# Mutating a minibinder against dephospho-CoA kinase

The target, dephospho-CoA kinase from the Terrabacteria group: MTKTRGRRALALVGMPGAGKSVCAKHLESLGFFQFRFGGIVVREVLGRSWPLTPENERIVREELRAKDGMAAIAKQAIPVLREALEEHPNIVIDGLYSWSEYKLLRKELDAELIVVAVISERRVRYDRLARRKERPLSEDEAESRDYAEIEKLEKGGPIAIADFVLVNNGKRKKLIKKLDRLIEKLDFEPK

The starting binder, with 65 residues: NFLDILIRILFFMSSDDQYKVLRMAIPILKSKRKGSNSPEYRKEAQFAIKNLEGYLKLLDREEED

Structure prediction before any mutation:
Amino acid sequence: MTKTRGRRALALVGMPGAGKSVCAKHLESLGFFQFRFGGIVVREVLGRSWPLTPENERIVREELRAKDGMAAIAKQAIPVLREALEEHPNIVIDGLYSWSEYKLLRKELDAELIVVAVISERRVRYDRLARRKERPLSEDEAESRDYAEIEKLEKGGPIAIADFVLVNNGKRKKLIKKLDRLIEKLDFEPK
Amino acid sequence: NFLDILIRILFFMSSDDQYKVLRMAIPILKSKRKGSNSPEYRKEAQFAIKNLEGYLKLLDREEED
Repeated sequence: MTKTRGRRALALVGMPGAGKSVCAKHLESLGFFQFRFGGIVVREVLGRSWPLTPENERIVREELRAKDGMAAIAKQAIPVLREALEEHPNIVIDGLYSWSEYKLLRKELDAELIVVAVISERRVRYDRLARRKERPLSEDEAESRDYAEIEKLEKGGPIAIADFVLVNNGKRKKLIKKLDRLIEKLDFEPK
Repeated sequence: NFLDILIRILFFMSSDDQYKVLRMAIPILKSKRKGSNSPEYRKEAQFAIKNLEGYLKLLDREEED
């Protein structure tokens, strides 16, 4: 039996401060279209005529999930993702957090979903979060965010089941080299 | 609404292009707000500016994570 090649999407997962954004930006430079789950939340906040703030983003996420379950944002994202897969040979998905969202995408997205975990040591991540310009986090805040993301957002599952792992404890250049080797290994379709 | 349309367009741009558009659009809106005598226009422009600034801050958080 010969498998028919389908569309493929690369999902970046990881705890805050691990370096997912570095990977996503690099993939864009290689011609990947980046889909951000956060855009679904932004659309809802603005549709309510609310200021776009972290607190309003949190309220919207919680309300959507209370109404439609832990995969609510993914449910709204699927039509957009299907359209993107028709128009772009290479897609990177950012902001896929929950186990429920992962399972829904596996079931409903007519594409191979390749999960890449970007992993950094906790102290490295916390140092990065403490140094970021927009809303730097104390050690206690970073830990509280980690616990909330694991307990409330089901974030551990996609990371634990990742198809590939990129370790990022050092320089940006080293992470990019690892990502380039992974992309070559996966033989993503040329533009 | 115009703000909704603009944000939807930004959503489909690369990260670098989003920064370019936001850094260009925000000062223009601030200038037009300052030059307007319409209280209604000034209020609407202020809301748009605040949301575009919020989106820029969201991008900054994502770039530093």

The site includes a target helix carrying G39, V42 and L46, the following loop from S49 to L52, and charged residues such as E28, R36 and E57. The binder meets it mainly through its first and third helices. All structures and outcomes here are computed, and none is measured. Each candidate mutates the template, the best design so far.

## E62->H/E64->Q/D65->Q

What comes of replacing three acids at the binder's tail?

Predicted binding is about the same, so the template stays. Salt bridges to target R36 and R145 give way to hydrogen bonds with target D94, R132 and K20, apparently an even trade.

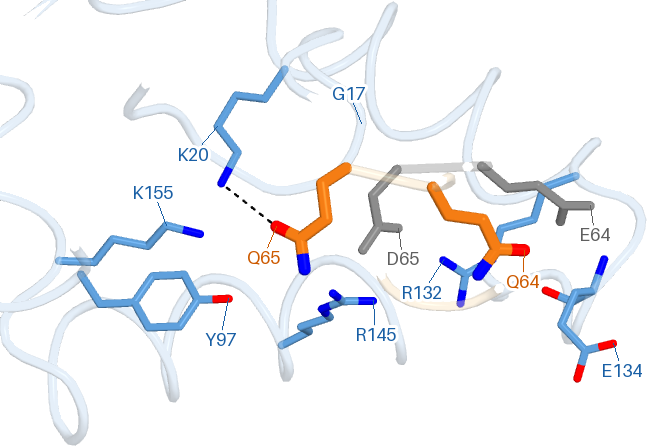
D65->Q and E64->Q near target K20, R132 and R145, with old side chains gray, new ones orange and target residues blue. In every panel, a dashed line is a polar contact in that particular model; the text goes by what most predictions agree on, which may be fewer bonds.

## F11->D/E63->H/D65->N

How does an acid at position 11 fare alongside two tail mutations?

The candidate is a much poorer predicted binder, with no reliable placement. Binder F11 lay against target F35, R36 and G39, where a short, charged side chain may fit badly.

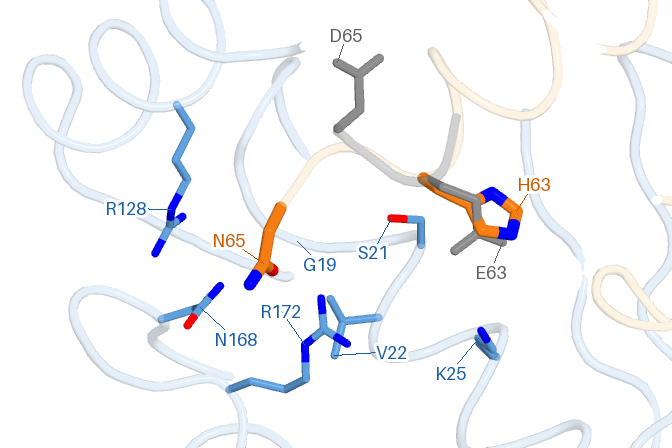
D65->N and E63->H, overlaid on the template's pose, near target G19, S21 and K25.

## F11->T/D60->N/R61->Y

What about threonine at 11, with two mutations in the third helix?

Binding is predicted to be far weaker, and the pose is uncertain. The candidate gives up both the F11 ring and R61, which pairs with target E57; either loss could matter.

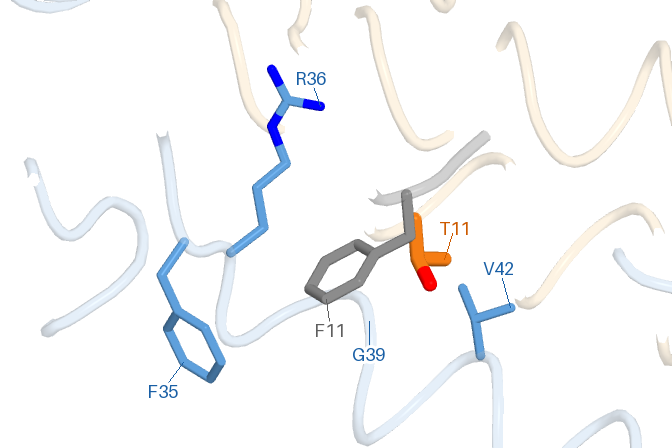
F11->T beside target F35, R36 and G39.

## F11->V/K57->F/E64->Q

Does valine suit position 11 in this combination?

A weaker binder is expected, again without a dependable pose. Valine is hydrophobic but may be too short to replace the ring, though the other mutations cloud that inference.

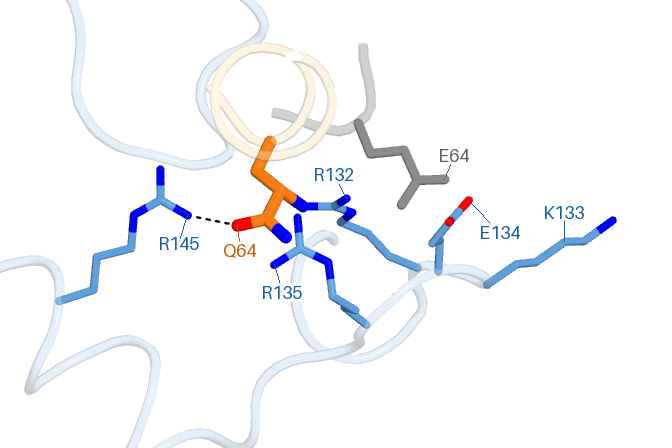
E64->Q near target R132 and E134.

## F47->Y/K57->R/D65->L

What do two conservative swaps and a terminal leucine do?

This candidate is predicted to bind more weakly. Tyrosine only grazes target S49 and W50, where phenylalanine rested. Binder L65 meets target G19 and V22 but cannot keep the salt bridge to R145.

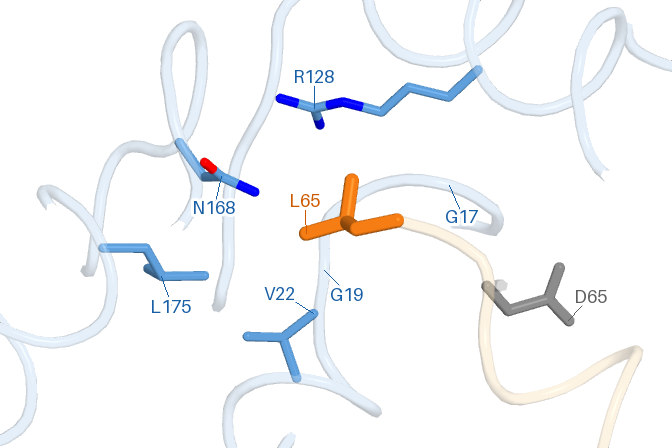
D65->L near target G19 and V22, with the old binder overlaid on the new pose.

## R8->Y/L58->W/D65->Q

What happens with two new aromatics and a terminal glutamine?

The result is a better predicted binder and becomes the template. Binder Y8 hydrogen-bonds to target E83, where arginine had no lasting contact. W58 covers target R36, G38, G39 and V42, a patch leucine hardly reached; glycines plausibly leave room for a broad ring. Q65 makes only light contact, while binder E63 gains a salt bridge to target R36.

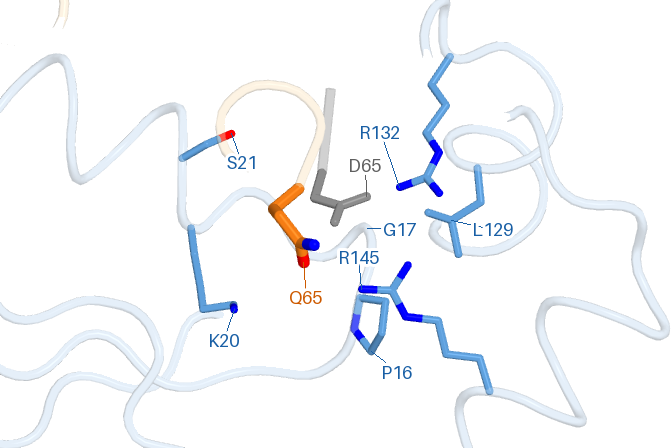
D65->Q near target K20, S21 and R145.

## D4->E/F11->M

How does the first helix respond to longer, flexible side chains?

It gives a design predicted to bind more tightly, and both mutations are kept. Binder E4 reaches target R43 and G47, perhaps helped by its extra length. M11 retains the contact with target G39, and binder N1 gains a hydrogen bond to the target's L46 backbone.

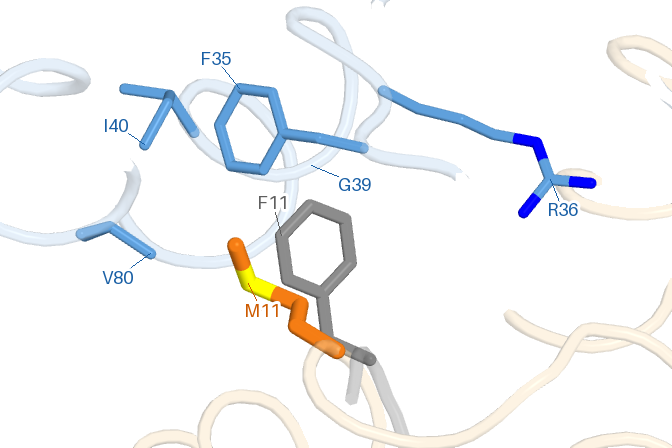
F11->M beside target F35, R36 and G39.

## Y55->N/R61->Y/E63->Q

What follows from changing three contacts along the third helix?

A far weaker binder is expected, with no trustworthy pose. The mutations remove a ring lying on target V42 and L52, plus the charges paired with target E57 and R36. Their separate costs are unknown.

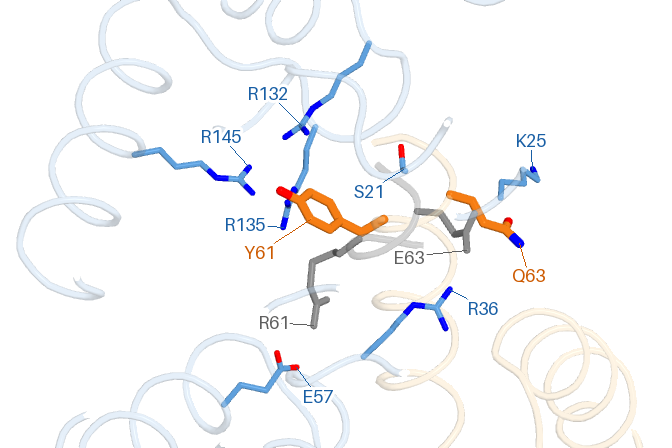
R61->Y and E63->Q, overlaid on the template's pose, near target R36 and E57.

## F47->A/W58->F/E64->N

Can these three side chains be made smaller?

Predicted binding hardly changes, and the template stands. Binder A47 loses target S49 and W50, F58 keeps G38 and V42, and N64 trades a salt bridge with target R132 for a backbone hydrogen bond. Relief of like-charge contacts with target E134 and R135 may offset the losses.

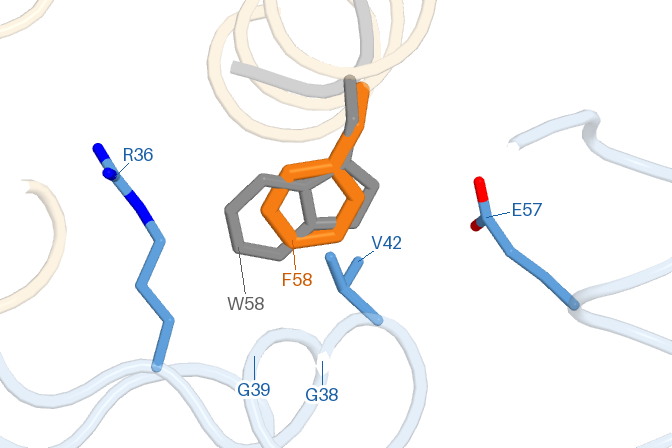
W58->F beside target G38, G39 and V42.

## N1->Q/F12->Y/E64->A

What is the effect of mutating both ends and adding a hydroxyl at 12?

The candidate is a poorer predicted binder. Binder Y12 hydrogen-bonds to target E83 but loses A84. Q1 drops the bond to the target's G47 backbone, and A64 cannot form a salt bridge with target R132.

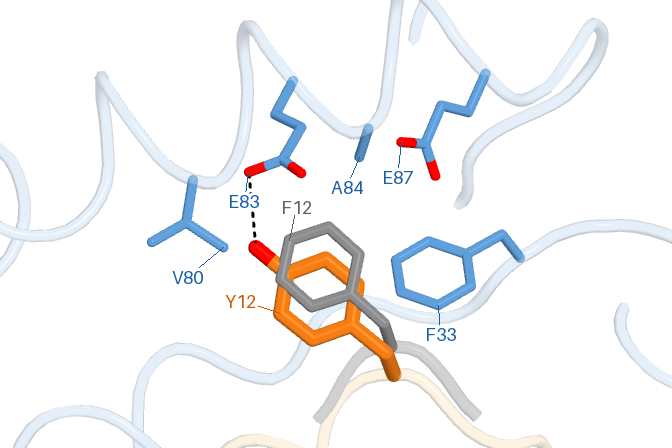
F12->Y near target V80, E83 and A84.

## S15->T/G35->A/E53->K

Do one interface mutation and two away from it matter?

Together they are expected to make a stronger binder, which becomes the template. The contacts do not explain why: binder T15 bonds to target E28 and R36 just as serine did. Alanine might steady the binder's second helix.

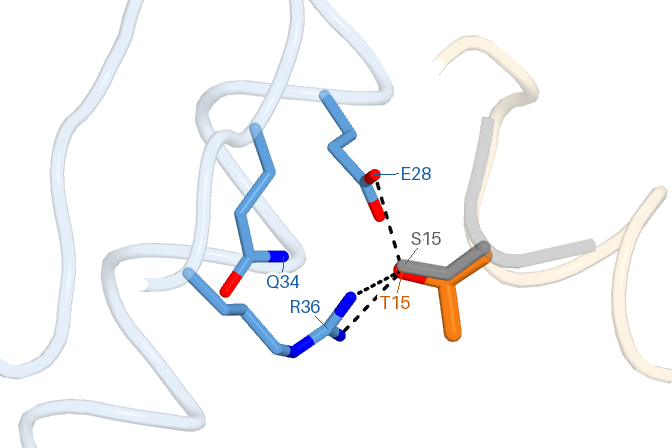
S15->T beside target E28 and R36.

## N51->M/E63->H/Q65->H

What about methionine at 51 with two tail histidines?

This design is predicted to bind much more weakly. Binder M51 still touches target L46 and P51, but lacks asparagine's hydrogen bond to the L52 backbone. H63 gives up the salt bridge to target R36, and binder N1 and L3 lose contacts with target L46.

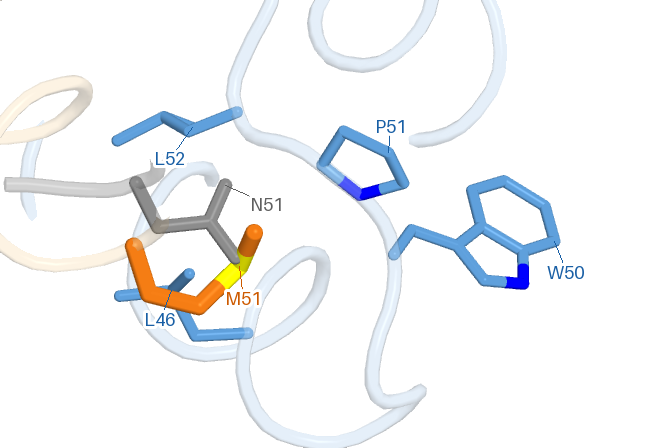
N51->M near target L46, P51 and L52.

## E4->K/R61->Q

What if one charge is reversed and another removed?

A weaker binder is expected. Binder K4 keeps target G47 but loses R43, possibly through repulsion. Q61 has no lasting contact, where arginine paired with target E57.

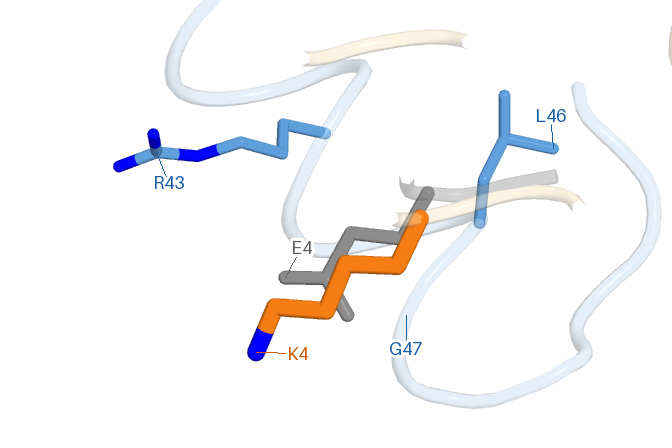
E4->K near target R43 and G47.

## M11->L/S14->K/E64->Y

How do leucine, lysine and tyrosine fare at these positions?

They yield a poorer predicted binder. Contacts at the mutated sites change little, with binder L11 still on target G39. Binder N1 and L3 lose contacts around target L46, which may contribute.

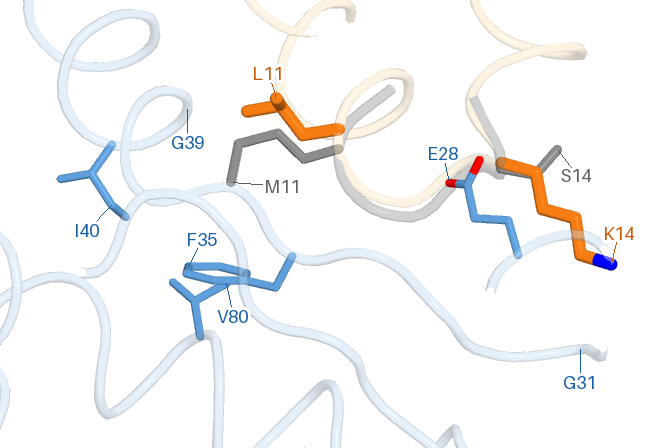
M11->L and S14->K near target E28, G31 and G39.

## Y55->F/E63->Y

What happens when position 55 loses a hydroxyl and 63 becomes aromatic?

Binding is predicted to be much weaker. Binder F55 still rests on target V42 and L52, whereas Y63 exchanges the salt bridge to target R36 for contact with K25. The lost charge is the likelier cause, though it is not isolated.

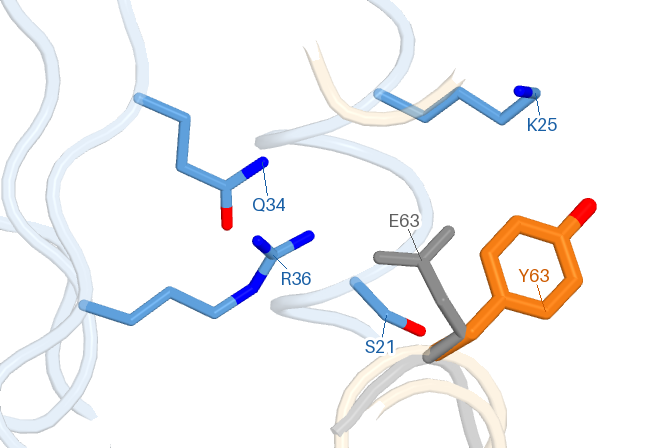
E63->Y near target S21, K25 and R36.

## I7->A/M11->Q

Can the first helix give up two hydrophobic side chains?

The candidate is predicted to bind more tightly and becomes the template. Binder A7 only brushes target L46, which isoleucine leaned on, but Q11 adds target R43 to its G39 contact. Glutamine has methionine's reach, and its polar tip may suit the nearby arginine.

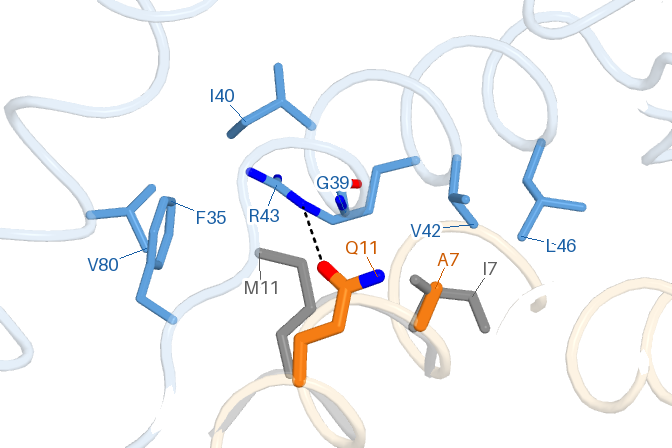
M11->Q and I7->A near target G39, R43 and L46.

## S14->Y/D16->T/N51->E

What does an acid at 51 do alongside mutations at 14 and 16?

The outcome is a far poorer predicted binder that cannot be placed reliably. Binder S14 and D16 had little contact, so suspicion falls on losing N51, whose amide can donate a hydrogen bond to the target's L52 backbone as glutamate cannot.

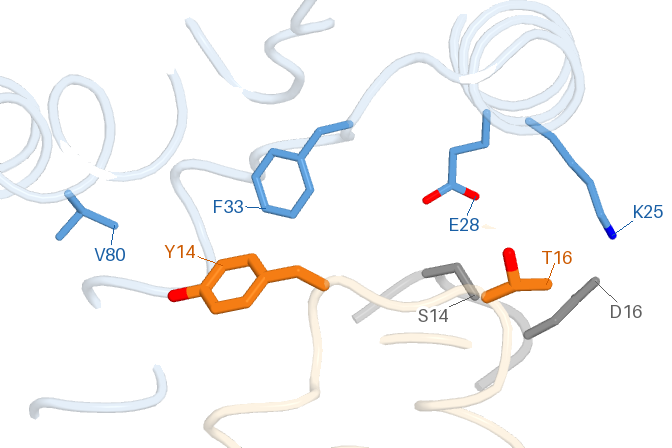
S14->Y and D16->T, overlaid on the template's pose, near target K25 and E28.

## F47->V/Q65->S

How do smaller side chains at 47 and 65 compare?

The design is expected to be a weaker binder. Binder V47 loses target S49, W50 and P51, while position 65 swaps a bond to target K20 for backbone bonds with S21. Alanine at 47 was tolerated in another combination, so the missing ring may not explain everything.

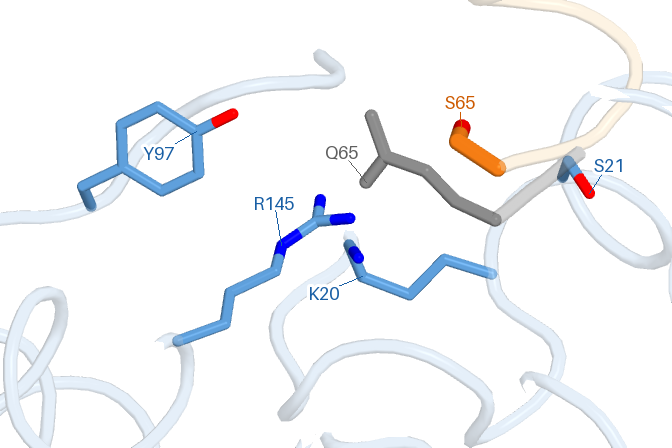
Q65->S near target K20 and S21.

## What the target wants from a binder

The best design is the I7->A/M11->Q candidate, predicted to bind far more tightly than the start, with a confidently modelled interface: NFLEILAYILQFMSTDDQYKVLRMAIPILKSKRKASNSPEYRKEAQFAIKNLKGYLKWLDREEEQ

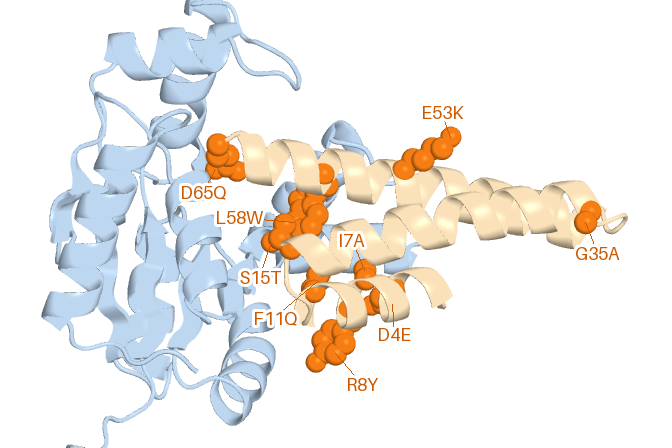
The final complex, with the target pale blue, the binder pale orange and side chains that differ from the start as orange spheres.

The predictions favor aromatic side chains over the target's helices: binder Y55 on target V42 and L52, W58 (or perhaps phenylalanine) over G38 and V42, and Y8 and F12 around V80 and E83. Binder F47 covers the target's W50 loop, though it seems less essential. At binder position 11, long, flexible glutamine or methionine is favored against target G39, while aspartate, threonine, valine and leucine appear only in poorer predicted binders.

Polar contacts complete the interface, with binder E4 beside target R43, T15 bonding to target E28 and R36, and N1 to the target's L46 backbone. Above all, the predictions favor keeping binder N51 for the target's L52 backbone, R61 for target E57 and E63 for target R36. Every candidate replacing one of those three is predicted to bind more weakly, although each also carries other mutations.